# Substitutions in a nanobody directed at a CBS-domain protein

The target is a signal transduction protein with CBS domains from Halobacteriales, and the sequence used may cover only part of it. The binder is a nanobody. All structures and binding effects described here come from computation and await experimental testing.

Target sequence: MSSAITVREIMTREFLGVSESDDLLETVELLLDEAADCAVVLRGRDPVGALDERDALSLLVGETDPAAATVTDAMDDGIVRVASNASLTAAAEAMAREEVDWLLVVEDEPVGVVSAYDIATASTIAPVAEEGTVSTATDPSPTYDTQGICEHCGTLTHDLVTVNGQSICANCREN

Starting nanobody: QVQLVESGGGLVQPGRSLRLSCAASGYILRLQEVAWYRQAPGKQRELVASITVFGRTNYADSVKGRFTISRDNGKNTVYLQMNSLKPEDTAVYYCNVVLLNYWGQGTQVTVSS

Co-folded model of the target and the binder:
């Protein structure tokens, strides 16, 4: 049995899948409208690249007219993959090594994406036994350890309980 | 808990029409290219039609001019209008999100006199 959370458990399926020939501005508008982190770019059926907001900004400062650009004009060639059963640590290390903020999650085929934000969020809400394996943290204060922020409403309180790995205050718990 | 549910299949006579629907729950189809595949008994699954995020369509040669794929993003649904049906169109039809590994359960289309 494993106590480690895998990429499959935290990945998201809410990202754009677009073609190299798709219009850049329409794609960027849809990224913003859907609040998606990234677009995976396809050549035929194969993922061949990635496009995010930094890529779009980089094109704006260059010589290409954004109104006439396609996805291919702005995208990063290549896409960094991770297995769905990989640990969060392995995923974070891959992001750091490849200098990317998200990874394409694959089994035999793509199944989602995972971002640095997804990893950070999962790490802050990991279940903790009574002894606390957070002993790897040289915590600055015991008071700070017993007082936390409700992950639902953002209230700083001592009255937190862990529900499915999420710290929730009494008010949110009663809803 | 993404679920794709196909409907609209059935038994029809050659030359008639059917309209298939693929409704999604737990996922926003607007984000992805969506395709219809079909599989006849003993055969490999084959692409029938696809529609991109921006509405561009592609069709297998065997169905061009007879089938039309469309999407209604407001209903989170993709359709396949099948006209002038032939016995060789008999198959289970599946909805698929092209990039992701999402498939519906399939709906049977049988074209027989």
């Amino acid at each position: 049995m494993s106590s480690a959370i895998t990429v499959r458990e935290i990945m998201t399926r809410e990202f754009l899948g677009v073609s190299e020939s798709d219009d850049l501005l329409e794609t960027v508008e849809l990224l913003l409208d859907e609040a998606a982190d990234c677009a995976v770019v396809l050549r035929g059926r194969d993922p061949v690249g990635a496009l995010d907001e930094r890529d779009a900004l980089s094109l704006l400062v260059g010589e290409t007219d954004p109104a006439a650009a396609t996805v291919t004009d702005a995208m990063d060639d290549g896409i960094v993959r991770v297995a769905s059963n990989a640990s969060l640590t392995a995923a974070a290390e891959a992001m750091a090594r490849e200098e990317v903020d998200w990874l394409l999650v694959v089994e035999d085929e793509p199944v989602g994406v995972v971002s640095a934000y997804d990893i950070a969020t999962a790490s802050t809400i990991a279940p903790v036994a009574e002894e606390g394996t957070v002993s790897t943290a040289t915590d600055p204060s015991p008071t700070y350890d017993t007082q936390g922020i409700c992950e639902h409403c953002g209230t700083l309180t001592h009255d937190l309980v862990t529900v499915n790995g999420q710290s929730i205050c009494a008010n949110c718990r009663e809803n | 808990q993404v679920q794709l549910v196909e409907s609209g299949g059935g038994l029809v006579q050659p030359g008639r029409s059917l309209r298939l629907s693929c409704a999604a729950s737990g996922y926003i189809l607007r984000l992805q290219e969506v395709a219809w595949y079909r599989q006849a008994p003993g055969k490999q699954r084959e692409l029938v039609a696809s529609i991109t995020v921006f509405g561009r369509t592609n069709y297998a040669d065997s169905v061009k001019g007879r089938f039309t794929i469309s999407r209604d993003n407001g209903k989170n649904t993709v359709y396949l209008q099948m006209n002038s049906l032939k016995p060789e169109d008999t198959a289970v039809y599946y909805c698929n999100v092209v990039l992701l590994n999402y498939w519906g359960q399939g709906t049977q289309v049988t074209v027989s006199s």

Residues are numbered sequentially along each chain, without an antibody numbering scheme. The site on the target includes nonpolar residues such as F15, L16, V18, V40 and L42, together with the charged R13, D22, E34 and R45. Each trial makes a substitution in the template, the best design so far, and is judged against it.

## 1. L99K

Binder L99, in CDR3, packs against target F15, V40 and P110. With lysine in its place, the modelled interaction becomes far weaker, and no reliable binding pose emerges. The likely cause is the cost of burying a charge among nonpolar side chains.

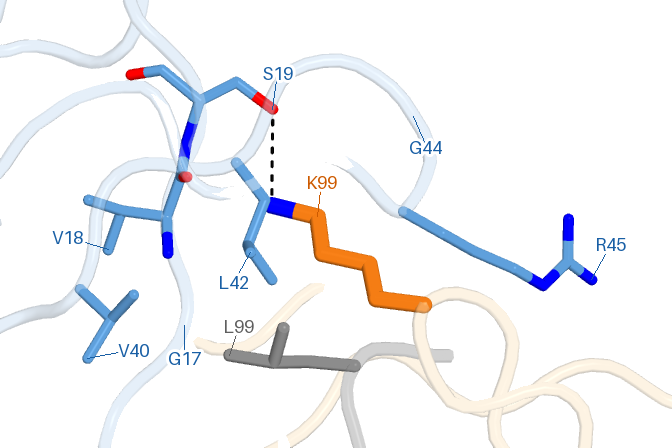
L99K near target V40, L42 and R45, with the old side chain in gray, the new one in orange and target residues in blue. Dashes in these pictures mark polar contacts in a single prediction; some don't hold up in repeat predictions, and the text doesn't count them.

## 2. V98S

V98, also in CDR3, rests against target R45. Serine leaves predicted binding essentially unchanged. Its backbone hydrogen-bonds to R45, while binder R56 loses a hydrogen bond to target S21. The valine's packing appears replaceable, but the template stays as it is.

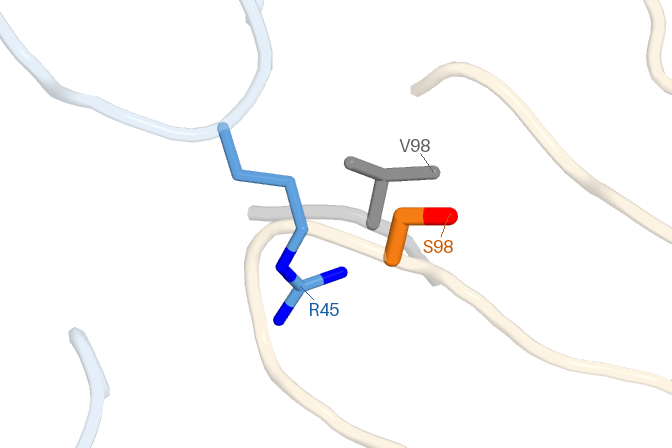
V98S beside target R45.

## 3. Y27I

In CDR1, Y27 packs on target R13 and hydrogen-bonds to its backbone. Isoleucine is expected to have little effect on affinity. It only grazes R13, and the R56 bond to target S21 is lost, but binder L99 gains contact with target P47, and L100 with target R13 and P110. These gains may offset the losses.

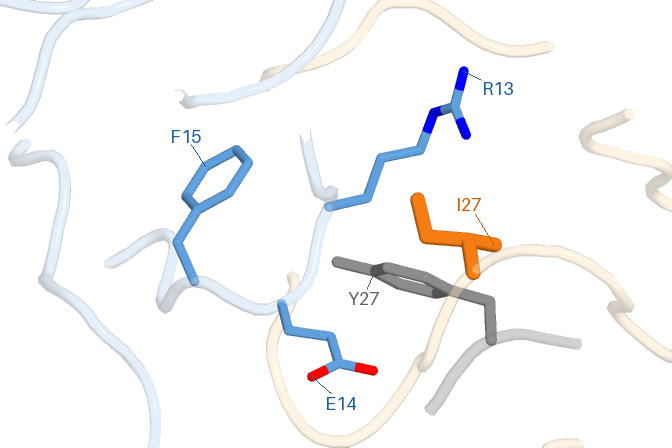
Y27I with target R13, E14 and F15.

## 4. Y27F

Phenylalanine keeps the ring with which Y27 meets target R13 but removes the hydroxyl. The modelled interaction is about as strong as before. The ring now makes scant contact with R13, and binder L99 again reaches target P47. The hydroxyl may hold the ring in place without adding much to predicted binding.

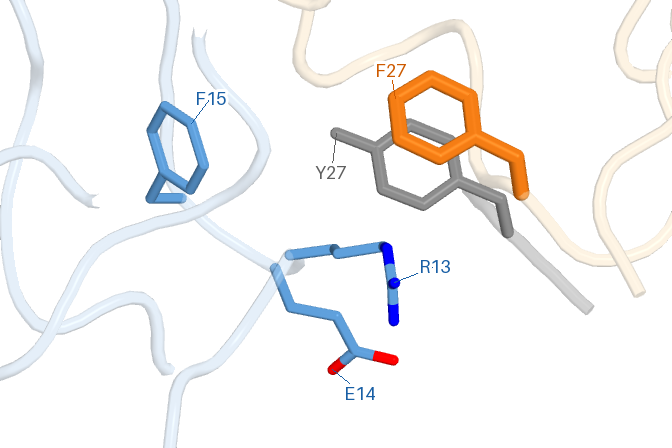
Y27F alongside target R13, E14 and F15.

## 5. Y27T

Threonine replaces the same R13-contacting tyrosine with a short polar side chain. Predicted binding again holds steady. T27 hydrogen-bonds to target E14 through both backbone and side chain. Binder L31 and L99 add packing on target F15 and P47, respectively, while Y102 loses its bond to target R13. Position 27 seems tolerant, and the template retains tyrosine.

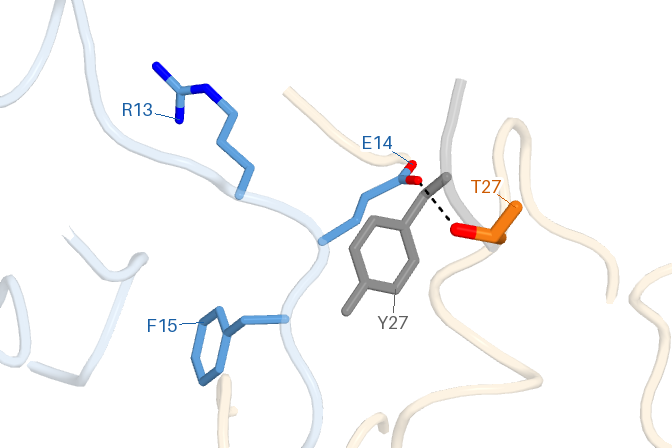
Y27T near target R13, E14 and F15.

## 6. L99G

Glycine removes the side chain that L99 sets against target F15, V40 and P110. This is predicted to destabilize the complex. G99 merely brushes target L42, G44 and P110. Binder Y27 and Y37 lose their hold on target R13 and R45, respectively, although some packing appears on target E14 and L16. Together with L99K, this suggests that the patch needs filling with a nonpolar group.

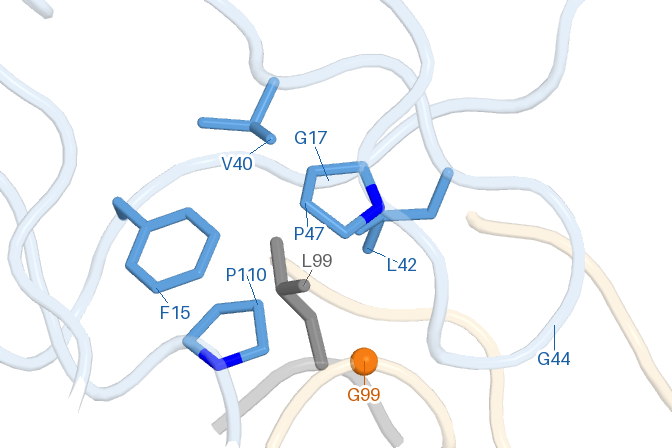
L99G with target F15, V40, L42, P47 and P110.

## 7. F54S

F54, in CDR2, lies against target D22, E26, T27 and L30. Predicted binding is improved by serine, and this design becomes the template. S54 packs on D22 and E26 and hydrogen-bonds to D22 through its backbone and hydroxyl. Binder R56 gives up its salt bridge to D22 and its bond to target S21, while Y27 shifts from packing on target R13 toward E14 and F15. A bulky ring is probably a poor match for this acidic edge.

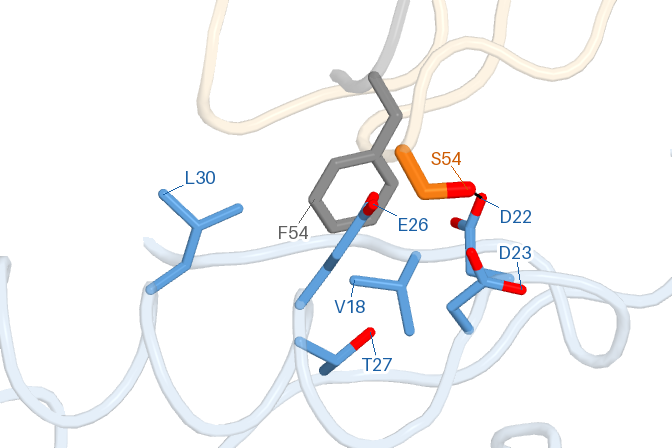
F54S among target D22, E26, T27 and L30.

## 8. E33I

E33, in CDR1, makes only glancing contact with target G17, S19, L42 and G44. Isoleucine is expected to enhance affinity and joins S54 in the template. I33 packs on target V18, S19 and L42 and forms a backbone-to-backbone hydrogen bond with G17. Binder Y27 also returns to packing on target R13. The gain plausibly comes from exchanging a poorly paired charge for a branched hydrocarbon that suits these strand residues.

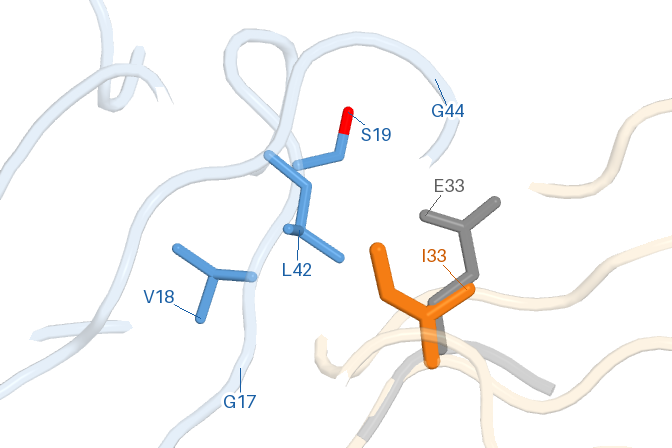
E33I with target G17, V18, S19, L42 and G44.

## 9. N96S

N96, in CDR3, hydrogen-bonds to target R45. Shortening it to serine sharply reduces predicted binding. S96 finds no lasting partner, framework residue Y37 also loses its bond to R45, and binder L100 leaves target V111. The longer amide probably helps position the arginine for its other partners.

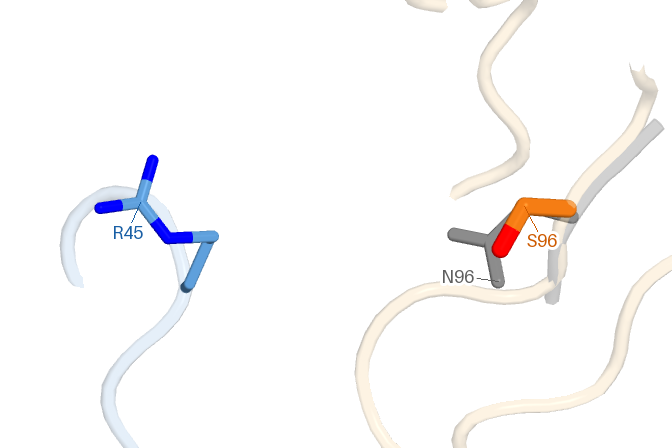
N96S near target R45.

## 10. L31V

In CDR1, L31 packs on target E14, L16 and E34, and its backbone pairs with that of target G17. The modelled interaction gets much weaker with valine. V31 keeps the backbone bond and the L16 and E34 contacts but trades E14 for target L30. Binder Y27 lets go of target R13, and binder R30 of target L30. These shifts only partly explain so large a loss; leucine's reach and shape may matter for seating the loop.

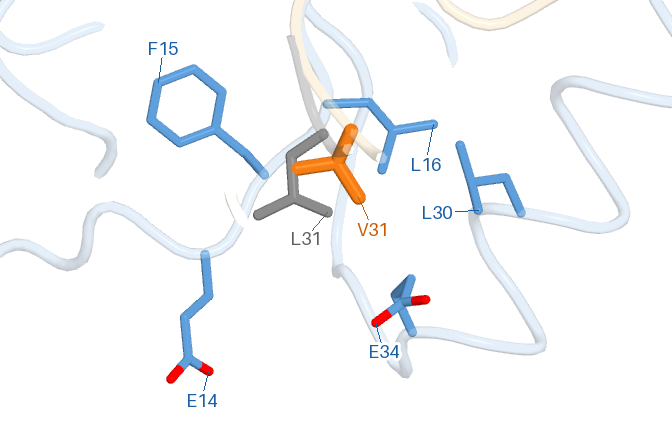
L31V with target E14, L16, L30 and E34.

## 11. L100Y

L100, in CDR3, packs on target F15 and V111. Tyrosine is predicted to destabilize the complex considerably. Y100 keeps both contacts and adds target P110, while binder Y27 loses its hydrogen bond to target R13. Since that bond was dispensable earlier, the contacts do not explain the result. The rigid, polar-tipped ring may simply fit less well.

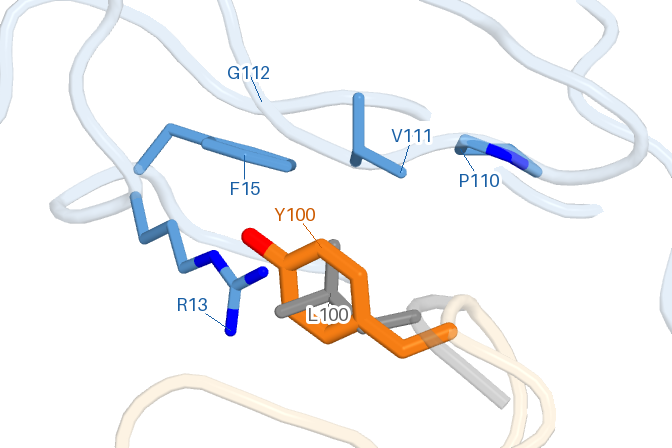
L100Y beside target F15, P110 and V111.

## 12. S54V

The template's S54 hydrogen-bonds to target D22 and packs on D22 and E26. With valine, the modelled interaction gets stronger, so V54 is carried forward alongside I33. It keeps the packing without the hydrogen bonds. Binder R30 moves its packing from target L30 to E34, and L99 gains target P47, while the backbone bonds from I33 to target G17 and V98 to target R45 disappear. Both serine and valine outperform phenylalanine, so compact size seems more important here than hydrogen bonding.

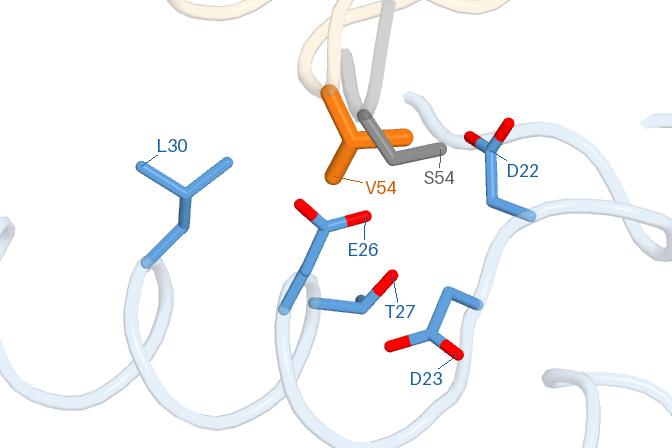
S54V with target D22, E26, T27 and L30.

## 13. I28T

I28, in CDR1, has no persistent contact with the target. Threonine makes no appreciable difference to predicted binding and is not adopted. T28 hydrogen-bonds to target E14, and binder Y27 turns toward target E14 and F15, but packing on target R13, E34 and V111 is reduced. As with Y27T, bonding to E14 brings no net benefit, perhaps because water serves it equally well.

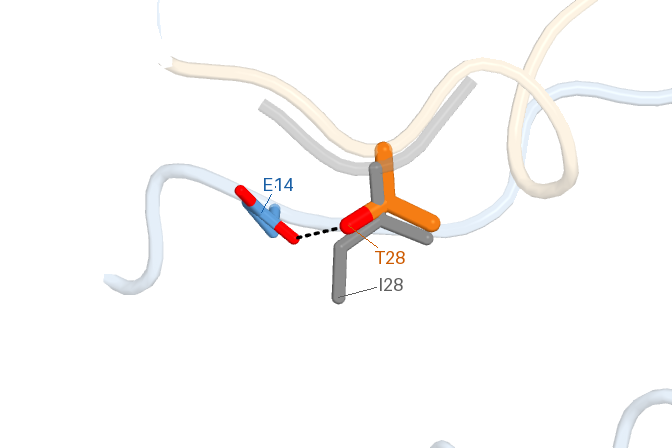
I28T beside target E14.

## 14. T52R

In CDR2, T52 packs on target D22 and hydrogen-bonds to it. Arginine is expected to reduce affinity substantially. R52 nevertheless forms a salt bridge with D22, hydrogen-bonds to target S21 and packs on target S19. Meanwhile, binder V53 loses contact with target V18, and R56 with S21. The long side chain may crowd its neighbours, at a cost that the charge pair cannot repay.

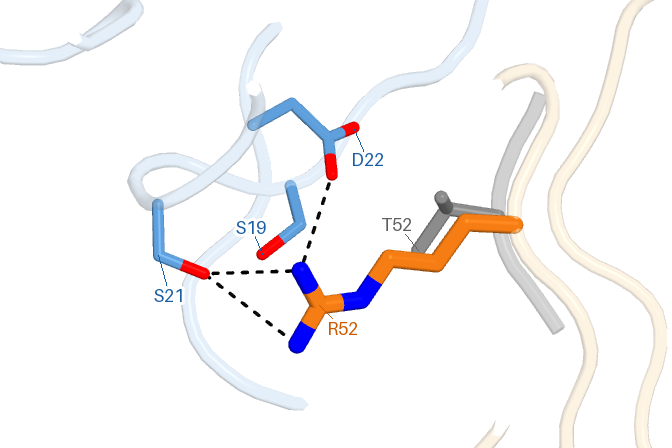
T52R with target S19, S21 and D22.

## 15. N101D

N101, in CDR3, hydrogen-bonds to target R45 and packs on target E109. Predicted binding is about the same with aspartate, and the template keeps asparagine. D101 forms a salt bridge with R45 but also sits against the negatively charged E109. Attraction and repulsion probably cancel.

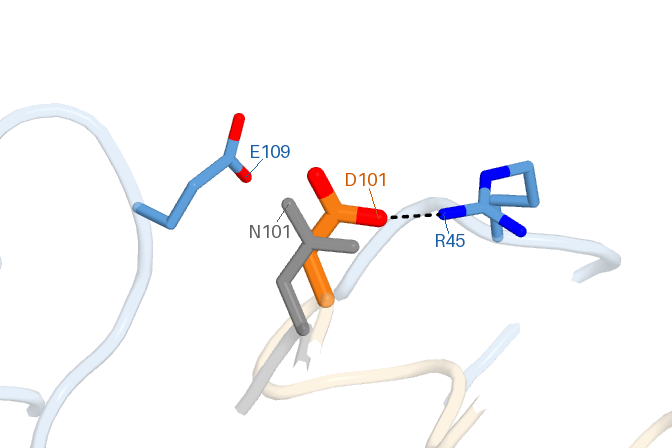
N101D near target R45 and E109.

## 16. R30Y

R30, in CDR1, packs on target E34 and forms a salt bridge with it. Tyrosine greatly weakens the modelled interaction. Y30 makes no sustained target contact, the pose shifts, and binder L31 and L99 lose target E14 and P47, respectively. The salt bridge likely helps fix the nanobody's orientation.

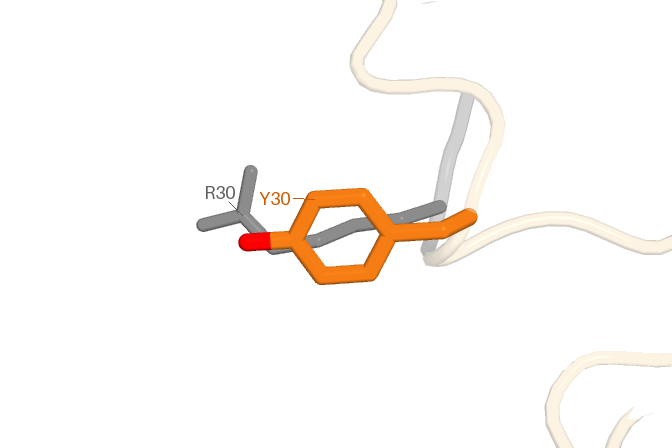
R30Y, with the earlier binder superimposed on the new pose.

The best design overall is that of trial 12, which differs from the start by E33I and F54V. Its predicted binding is greatly improved, and its interface is modelled with confidence.

Final nanobody: QVQLVESGGGLVQPGRSLRLSCAASGYILRLQIVAWYRQAPGKQRELVASITVVGRTNYADSVKGRFTISRDNGKNTVYLQMNSLKPEDTAVYYCNVVLLNYWGQGTQVTVSS

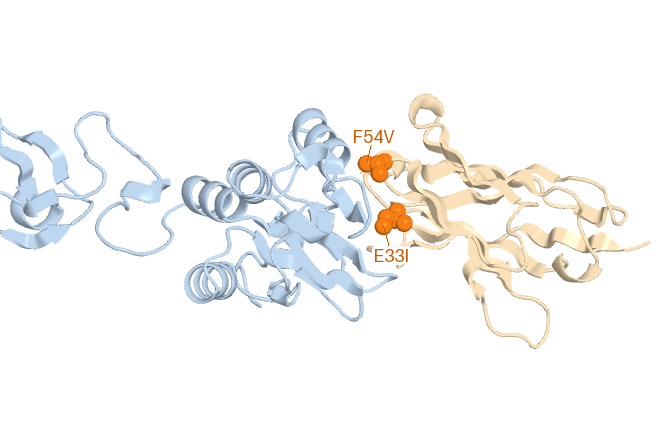
The final complex, with the target in pale blue, the binder in pale orange and the side chains that differ from the start as orange spheres.

On this target, the predictions favor closely fitting aliphatic side chains: leucine at binder position 31 against target L16, isoleucine at 33 against V18 and L42, and leucines at 99 and 100 around F15. They also favor particular polar pairings, with binder R30 meeting target E34, N96 meeting R45, and a short T52 meeting D22. Position 54 does best with a compact residue, valine leading those tried, while positions 27, 28, 98 and 101 tolerate the alternatives tested.

The models argue against lysine or glycine at 99, glutamate at 33, shorter side chains at 31 and 96, aromatic rings at 30, 54 and 100, and arginine at 52. An added hydrogen bond or salt bridge does not by itself ensure better predicted binding; the side chain must also suit the space and charges around it.